Minibinder design against a Marinomonas VOC domain-containing protein

Target sequence: MIKRFDGMVLTVSDVVRSQAFYKTVFNMEPITEGSCKGVRFEEQTIWLQSIGEELRHHALEGASHIVLLTILPPETLSEHFQSLQVELLEPPKDQGTFVMFLMHDLDRNLIAVKSLKQDD

Starting binder sequence: GKKMSKKSRKKLAKAAKKLLKKAKKLAKAKEDGDKEKAKEIHKEAFSDADDIAKAYEKAAGKPNNAAMILLFRMVVAKPKDQEKILDKFLKYLQ

In silico complex, binder last:
Amino acid sequence: MIKRFDGMVLTVSDVVRSQAFYKTVFNMEPITEGSCKGVRFEEQTIWLQSIGEELRHHALEGASHIVLLTILPPETLSEHFQSLQVELLEPPKDQGTFVMFLMHDLDRNLIAVKSLKQDD
Amino acid sequence: GKKMSKKSRKKLAKAAKKLLKKAKKLAKAKEDGDKEKAKEIHKEAFSDADDIAKAYEKAAGKPNNAAMILLFRMVVAKPKDQEKILDKFLKYLQ
Repeated sequence: MIKRFDGMVLTVSDVVRSQAFYKTVFNMEPITEGSCKGVRFEEQTIWLQSIGEELRHHALEGASHIVLLTILPPETLSEHFQSLQVELLEPPKDQGTFVMFLMHDLDRNLIAVKSLKQDD
Repeated sequence: GKKMSKKSRKKLAKAAKKLLKKAKKLAKAKEDGDKEKAKEIHKEAFSDADDIAKAYEKAAGKPNNAAMILLFRMVVAKPKDQEKILDKFLKYLQ
């Protein structure tokens, strides 16, 4: 029946600035389909919706918690965030098979990035 | 190695060598202390690495994380290691 997670809707203060953030930090591709704007990666979409343009819901700033998985080893990911001057909320946490990186987006939505430790 | 067309192998090798040149420019910007230039080159280089990684997967017909990771590692590597990382990536094209 259900194949995979296809996408989600994220409420943000500025759709275009959020597209740029997700493109810059995560290399997610900005998309526009009709009146809808978002970012796309690996056949998944984060649709971006402006505060006050929600059809049925009014989300608070920082209401979302996004968990991402990357193939990049922790050292490579750490250097990437450092080079882009991305502020981590805490030092990366070693959780056994992965290292977890915590940050905010532009609207204080929580982003957890799981970086799998490379064998050998 | 995985079977790729000869045309795809040449295109990917050219792109990876171009990425190495950009990674060397990034290392120079860091050495010069030009933080804003380094940030812009890093952003472009990581985007280029991801484009090459996607092109590799399409040409190979399947993902190869070990090969794809090398492209990103080349961008952030110390200058002394960058060409060795490129050589490892080129072996995956054979």

Every structure and outcome here reflects a computational prediction of the interface, and none is a laboratory measurement.

Candidate 1. The binder changes K to I at position 43, F to M at position 46 and N to E at position 65. Computed binding goes up sharply. On helix 2, I43 keeps target T24 and adds L84, while M46 keeps target H80 but loses L72. On helix 3, E65 still meets target I71. Better hydrophobic packing by I43 is plausible, though no mutation is isolated. This becomes the baseline.

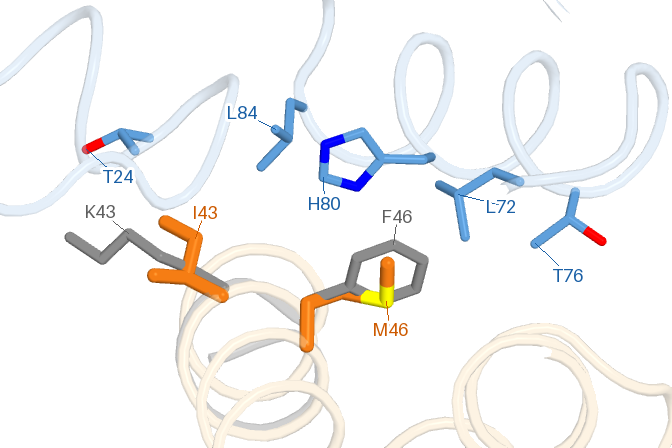
F to M at position 46 and K to I at position 43, with old side chains gray, new ones orange, and target T24, L72, H80 and L84 blue. Only one of the repeated predictions is pictured each time, with dashes for its possible hydrogen bonds; some don't hold up in repeat predictions, and the text doesn't count them.

Candidate 2. Combining S to P at position 47, D to N at position 50 and R to L at position 73 is predicted to be severely damaging. No reliable bound arrangement emerges. Proline may distort helix 2, and leucine cannot keep R73's salt bridge to target E75, but either explanation is an inference.

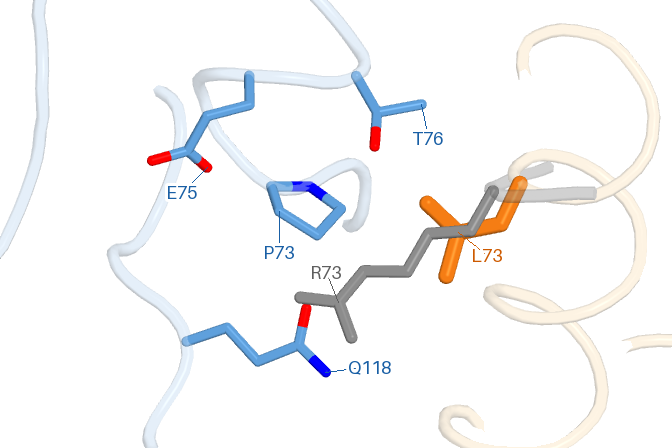
R to L at position 73, with target P73, E75, T76 and Q118.

Candidate 3. With K to Y at position 39, M to W at position 68 and V to G at position 76, computed binding goes down steeply. Y39 retains target L84, and W68 reaches target L72 as well as I71. Glycine, however, gives up nearly all of valine's packing against target T76 and E79 and may loosen helix 3, making it a likely contributor.

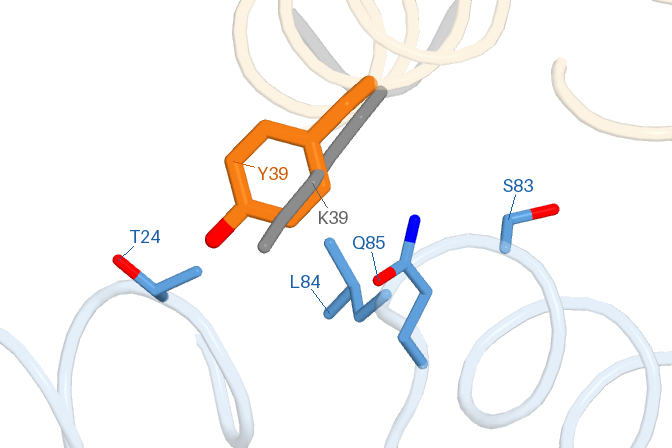
K to Y at position 39, with target T24, S83, L84 and Q85.

Candidate 4. A lone mutation on helix 3, F to K at position 72, is predicted to be highly damaging. Phenylalanine rests against target I71 and L72, whereas lysine keeps only L72. This hydrophobic patch probably accommodates a charged side chain poorly.

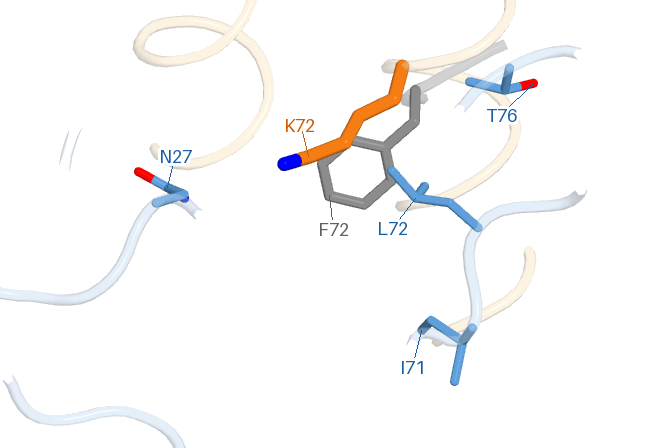
F to K at position 72, with target N27, I71, L72 and T76.

Candidate 5. Changing H to L at position 42 sends computed binding down. Leucine preserves the packing of helix 2 against target H80, S83 and L84 but loses the hydrogen bond to H80. This suggests that histidine's polar ring supplies something hydrophobic bulk cannot.

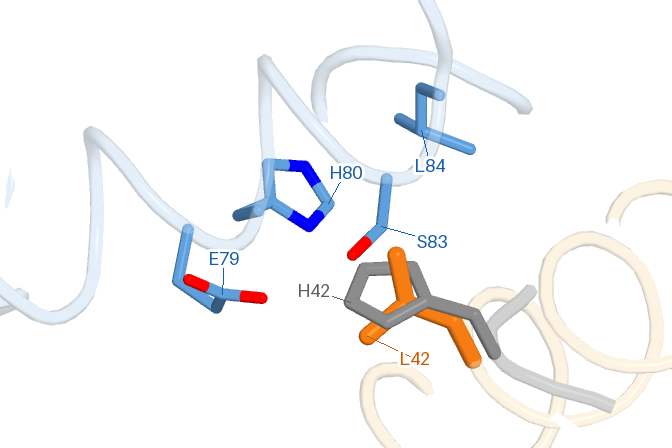
H to L at position 42, with target E79, H80, S83 and L84.

Candidate 6. Together, D to R at position 50, E to I at position 65 and I to M at position 69 are predicted to be very damaging. The original residues meet target N27, I71 and P73, respectively. The mutant cannot be placed reliably on the target, so its contacts offer no explanation.

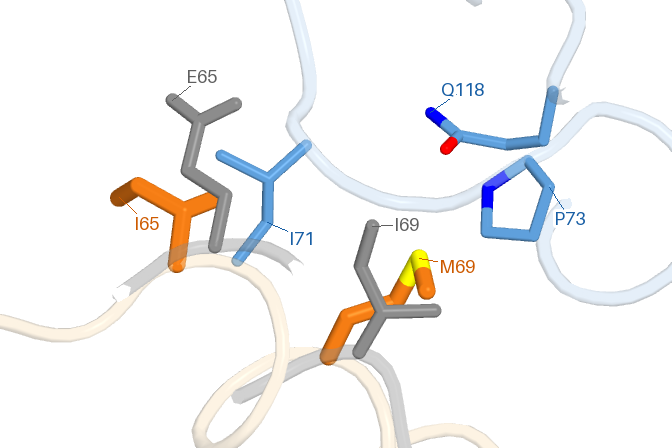
I to M at position 69 and E to I at position 65, with target I71, P73 and Q118.

Candidate 7. After D to S at position 50 and E to G at position 65, computed binding goes down. Serine still touches target N27 but loses the hydrogen bond, and glycine only grazes target I71. Binder I69 also replaces F72 against I71. Either shortened side chain could be responsible. Candidate 1 remains the baseline.

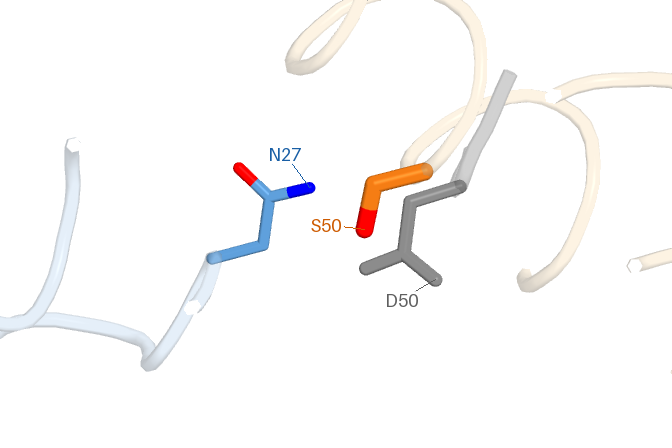
D to S at position 50, with target N27.

Candidate 8. Pairing D to Q at position 50 with D to N at position 87 is predicted to be advantageous. Like aspartate, glutamine hydrogen-bonds to target N27, here through the target's backbone, and the backbone of binder M46 gains a bond to N27 too. Position 87, on helix 4, has no lasting target contact, so the longer, neutral Q50 is the likelier cause. Both mutations enter the baseline.

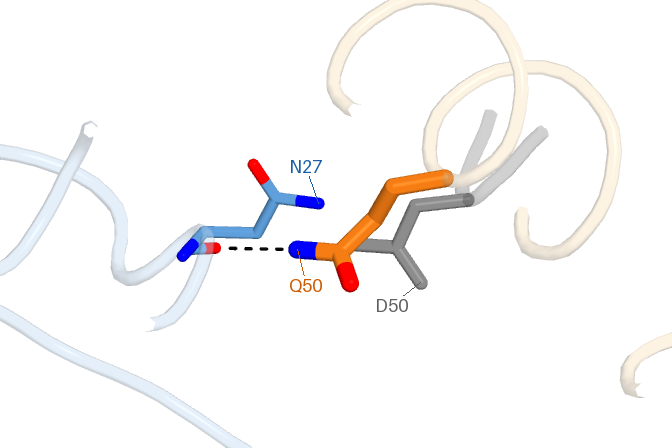
D to Q at position 50, with target N27.

Candidate 9. The mutations K to P at position 3 and K to R at position 88 are predicted to be tolerated, with no clear change. They sit in a loop and on helix 4, respectively, and neither site consistently engages the target before or after. Neither is kept.

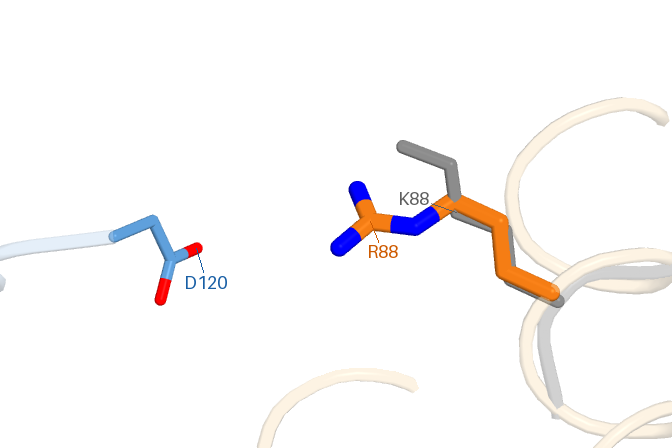
K to R at position 88, with target D120.

Candidate 10. With K to F at position 39 and R to S at position 73, computed binding goes down. F39 lies against target L84 as lysine does, while S73 trades arginine's packing against target T76 for a hydrogen bond. The ring finds no new partner, and the bond may not repay the lost packing, but the effects cannot be separated.

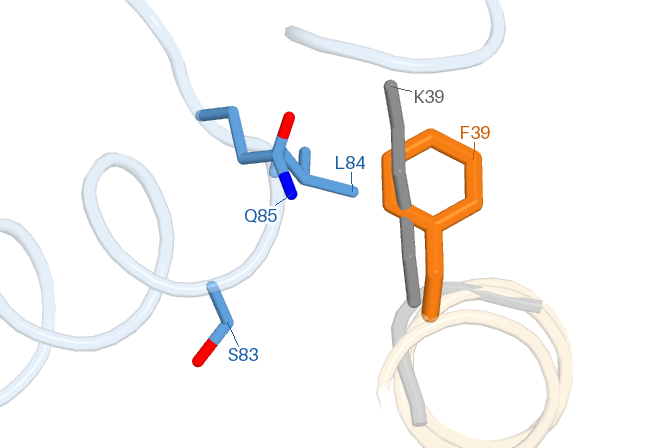
K to F at position 39, with target S83, L84 and Q85.

Candidate 11. Changing M to T at position 68 leaves computed binding about level. Methionine on helix 3 only brushes target I71 in this baseline, and threonine's firmer contact brings no evident benefit. M68 stays.

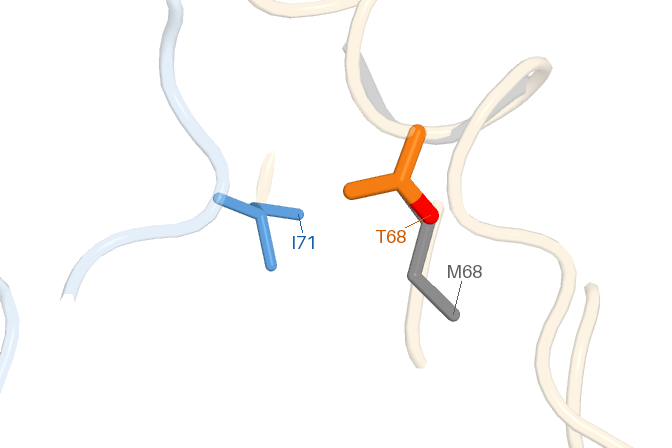
M to T at position 68, with target I71.

Candidate 12. On its own, M to W at position 46 is predicted to be advantageous. Methionine lies against target H80, whereas tryptophan spans L72, T76 and H80. The broad ring probably fills this surface better, outweighing the lost backbone hydrogen bond to target N27. W46 joins the baseline.

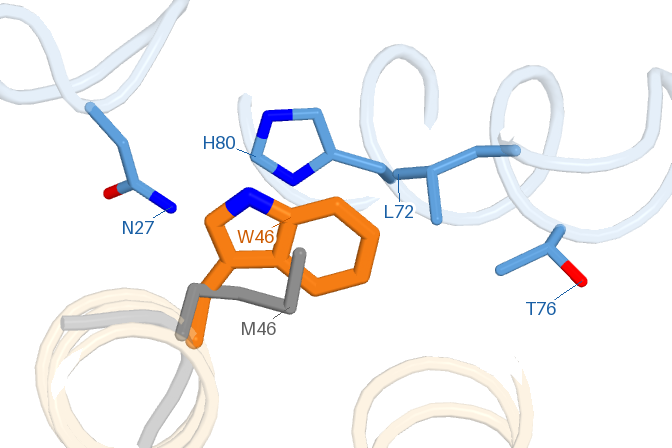
M to W at position 46, with target N27, L72, T76 and H80.

Candidate 13. The combination of E to D at position 36, A to R at position 66 and F to H at position 72 is predicted to be tolerated, without a clear gain. Neither D36 nor R66 holds a target contact. H72 keeps phenylalanine's contact with target L72, suggesting that another largely uncharged ring can serve. New contacts from binder W46 to target N27 and from binder M68 to target L72 may also compensate. The baseline stands.

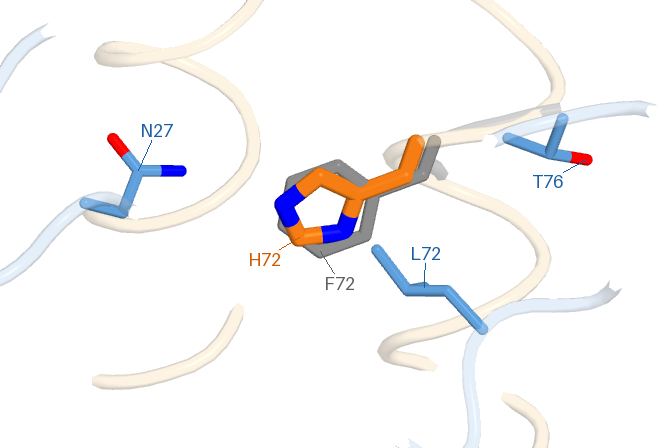
F to H at position 72, with target N27, L72 and T76.

Candidate 14. Given K to D at position 35, M to F at position 68 and F to E at position 72, computed binding goes down markedly. Position 35 still only skims target Q85, but F68 loses target I71 and binder W46 loses target T76. E72 places a charge against target L72, which plausibly hurts as lysine does, though it is not isolated here.

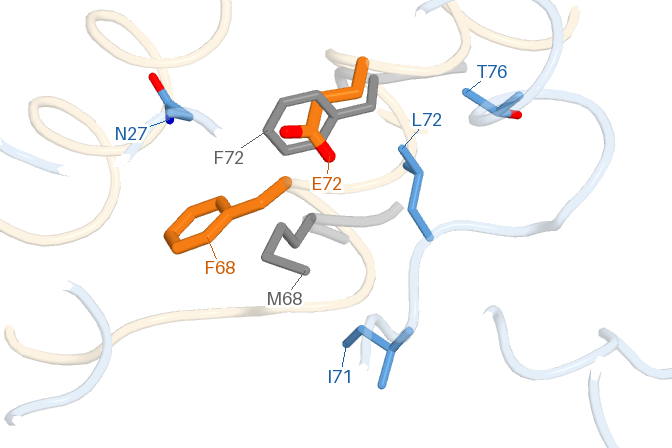
F to E at position 72 and M to F at position 68, with target N27, I71, L72 and T76.

Candidate 15. Mutating K to Y at position 35 leaves computed binding essentially unchanged. A faint contact between helix 2 and target Q85 disappears, and the backbone of binder W46 gains a hydrogen bond to target N27. The position appears peripheral, and K35 is retained.

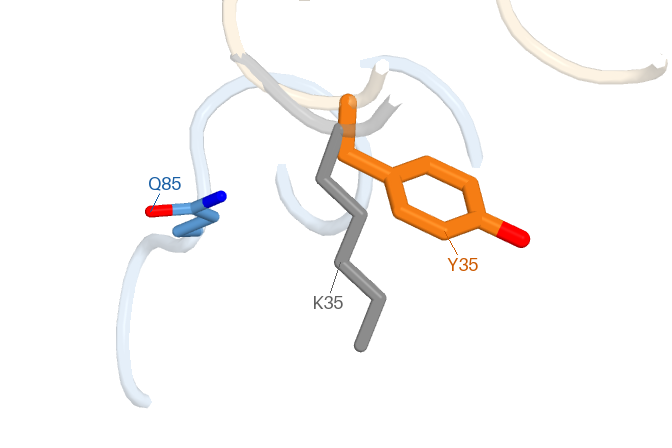
K to Y at position 35, with target Q85.

Candidate 16. Introducing Q to Y at position 50 and E to Q at position 65 is predicted to be tolerated, with little net effect. Y50 stays against target N27 without glutamine's hydrogen bond, while binder W46 gains one to N27, perhaps compensating. Q65 still meets target I71, so a negative charge there seems dispensable. Neither mutation is carried forward.

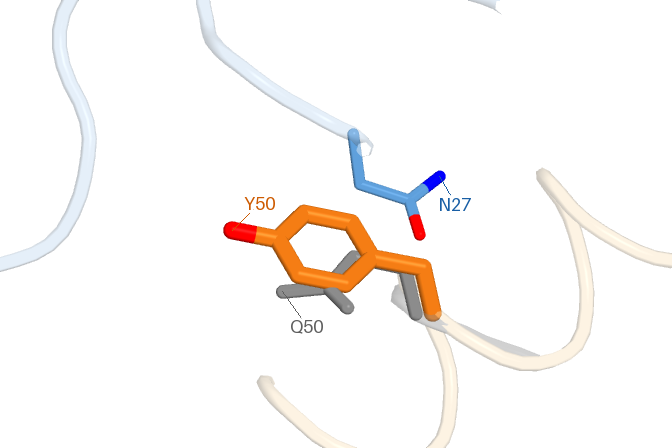
Q to Y at position 50, with target N27.

The best design overall is candidate 12, which differs from the start by carrying I43, W46, Q50, E65 and N87. Its computed binding is far better than the starting binder's, and its interface is predicted with confidence.

Final binder sequence: GKKMSKKSRKKLAKAAKKLLKKAKKLAKAKEDGDKEKAKEIHIEAWSDAQDIAKAYEKAAGKPNEAAMILLFRMVVAKPKDQEKILNKFLKYLQ

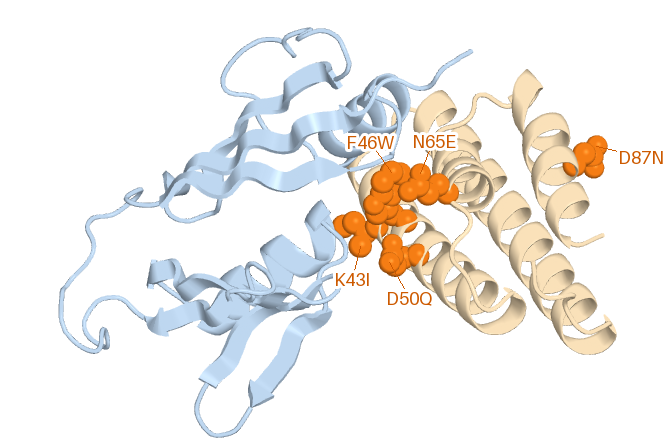
The whole final complex, with the target pale blue, the binder pale orange and side chains that differ from the start as orange spheres.

The predictions favor an interface built on binder helices 2 and 3. On helix 2, they favor tryptophan at position 46 across target L72, T76 and H80, and histidine at position 42 to hydrogen-bond with target H80. Single mutations support both choices. Support is less direct for a hydrophobic I43 against target T24 and L84, and for Q50 bonding to target N27, a role that binder W46 may be able to take over.

On helix 3, the predictions favor an uncharged ring at position 72 against target L72. Binder positions 65, 68 and 69 cover target I71 and P73, with Q65 and T68 as tolerated alternatives, while binder R73 and V76 supply packing around target T76 and E79.

The clearest things to avoid are a charge at binder position 72 and loss of the hydrogen bond at position 42. Proline within helix 2, glycine at position 65 or 76, aromatic residues at position 39 or 68, and replacements for R73 also deserve caution, although each appears only alongside other mutations in candidates predicted to be damaging.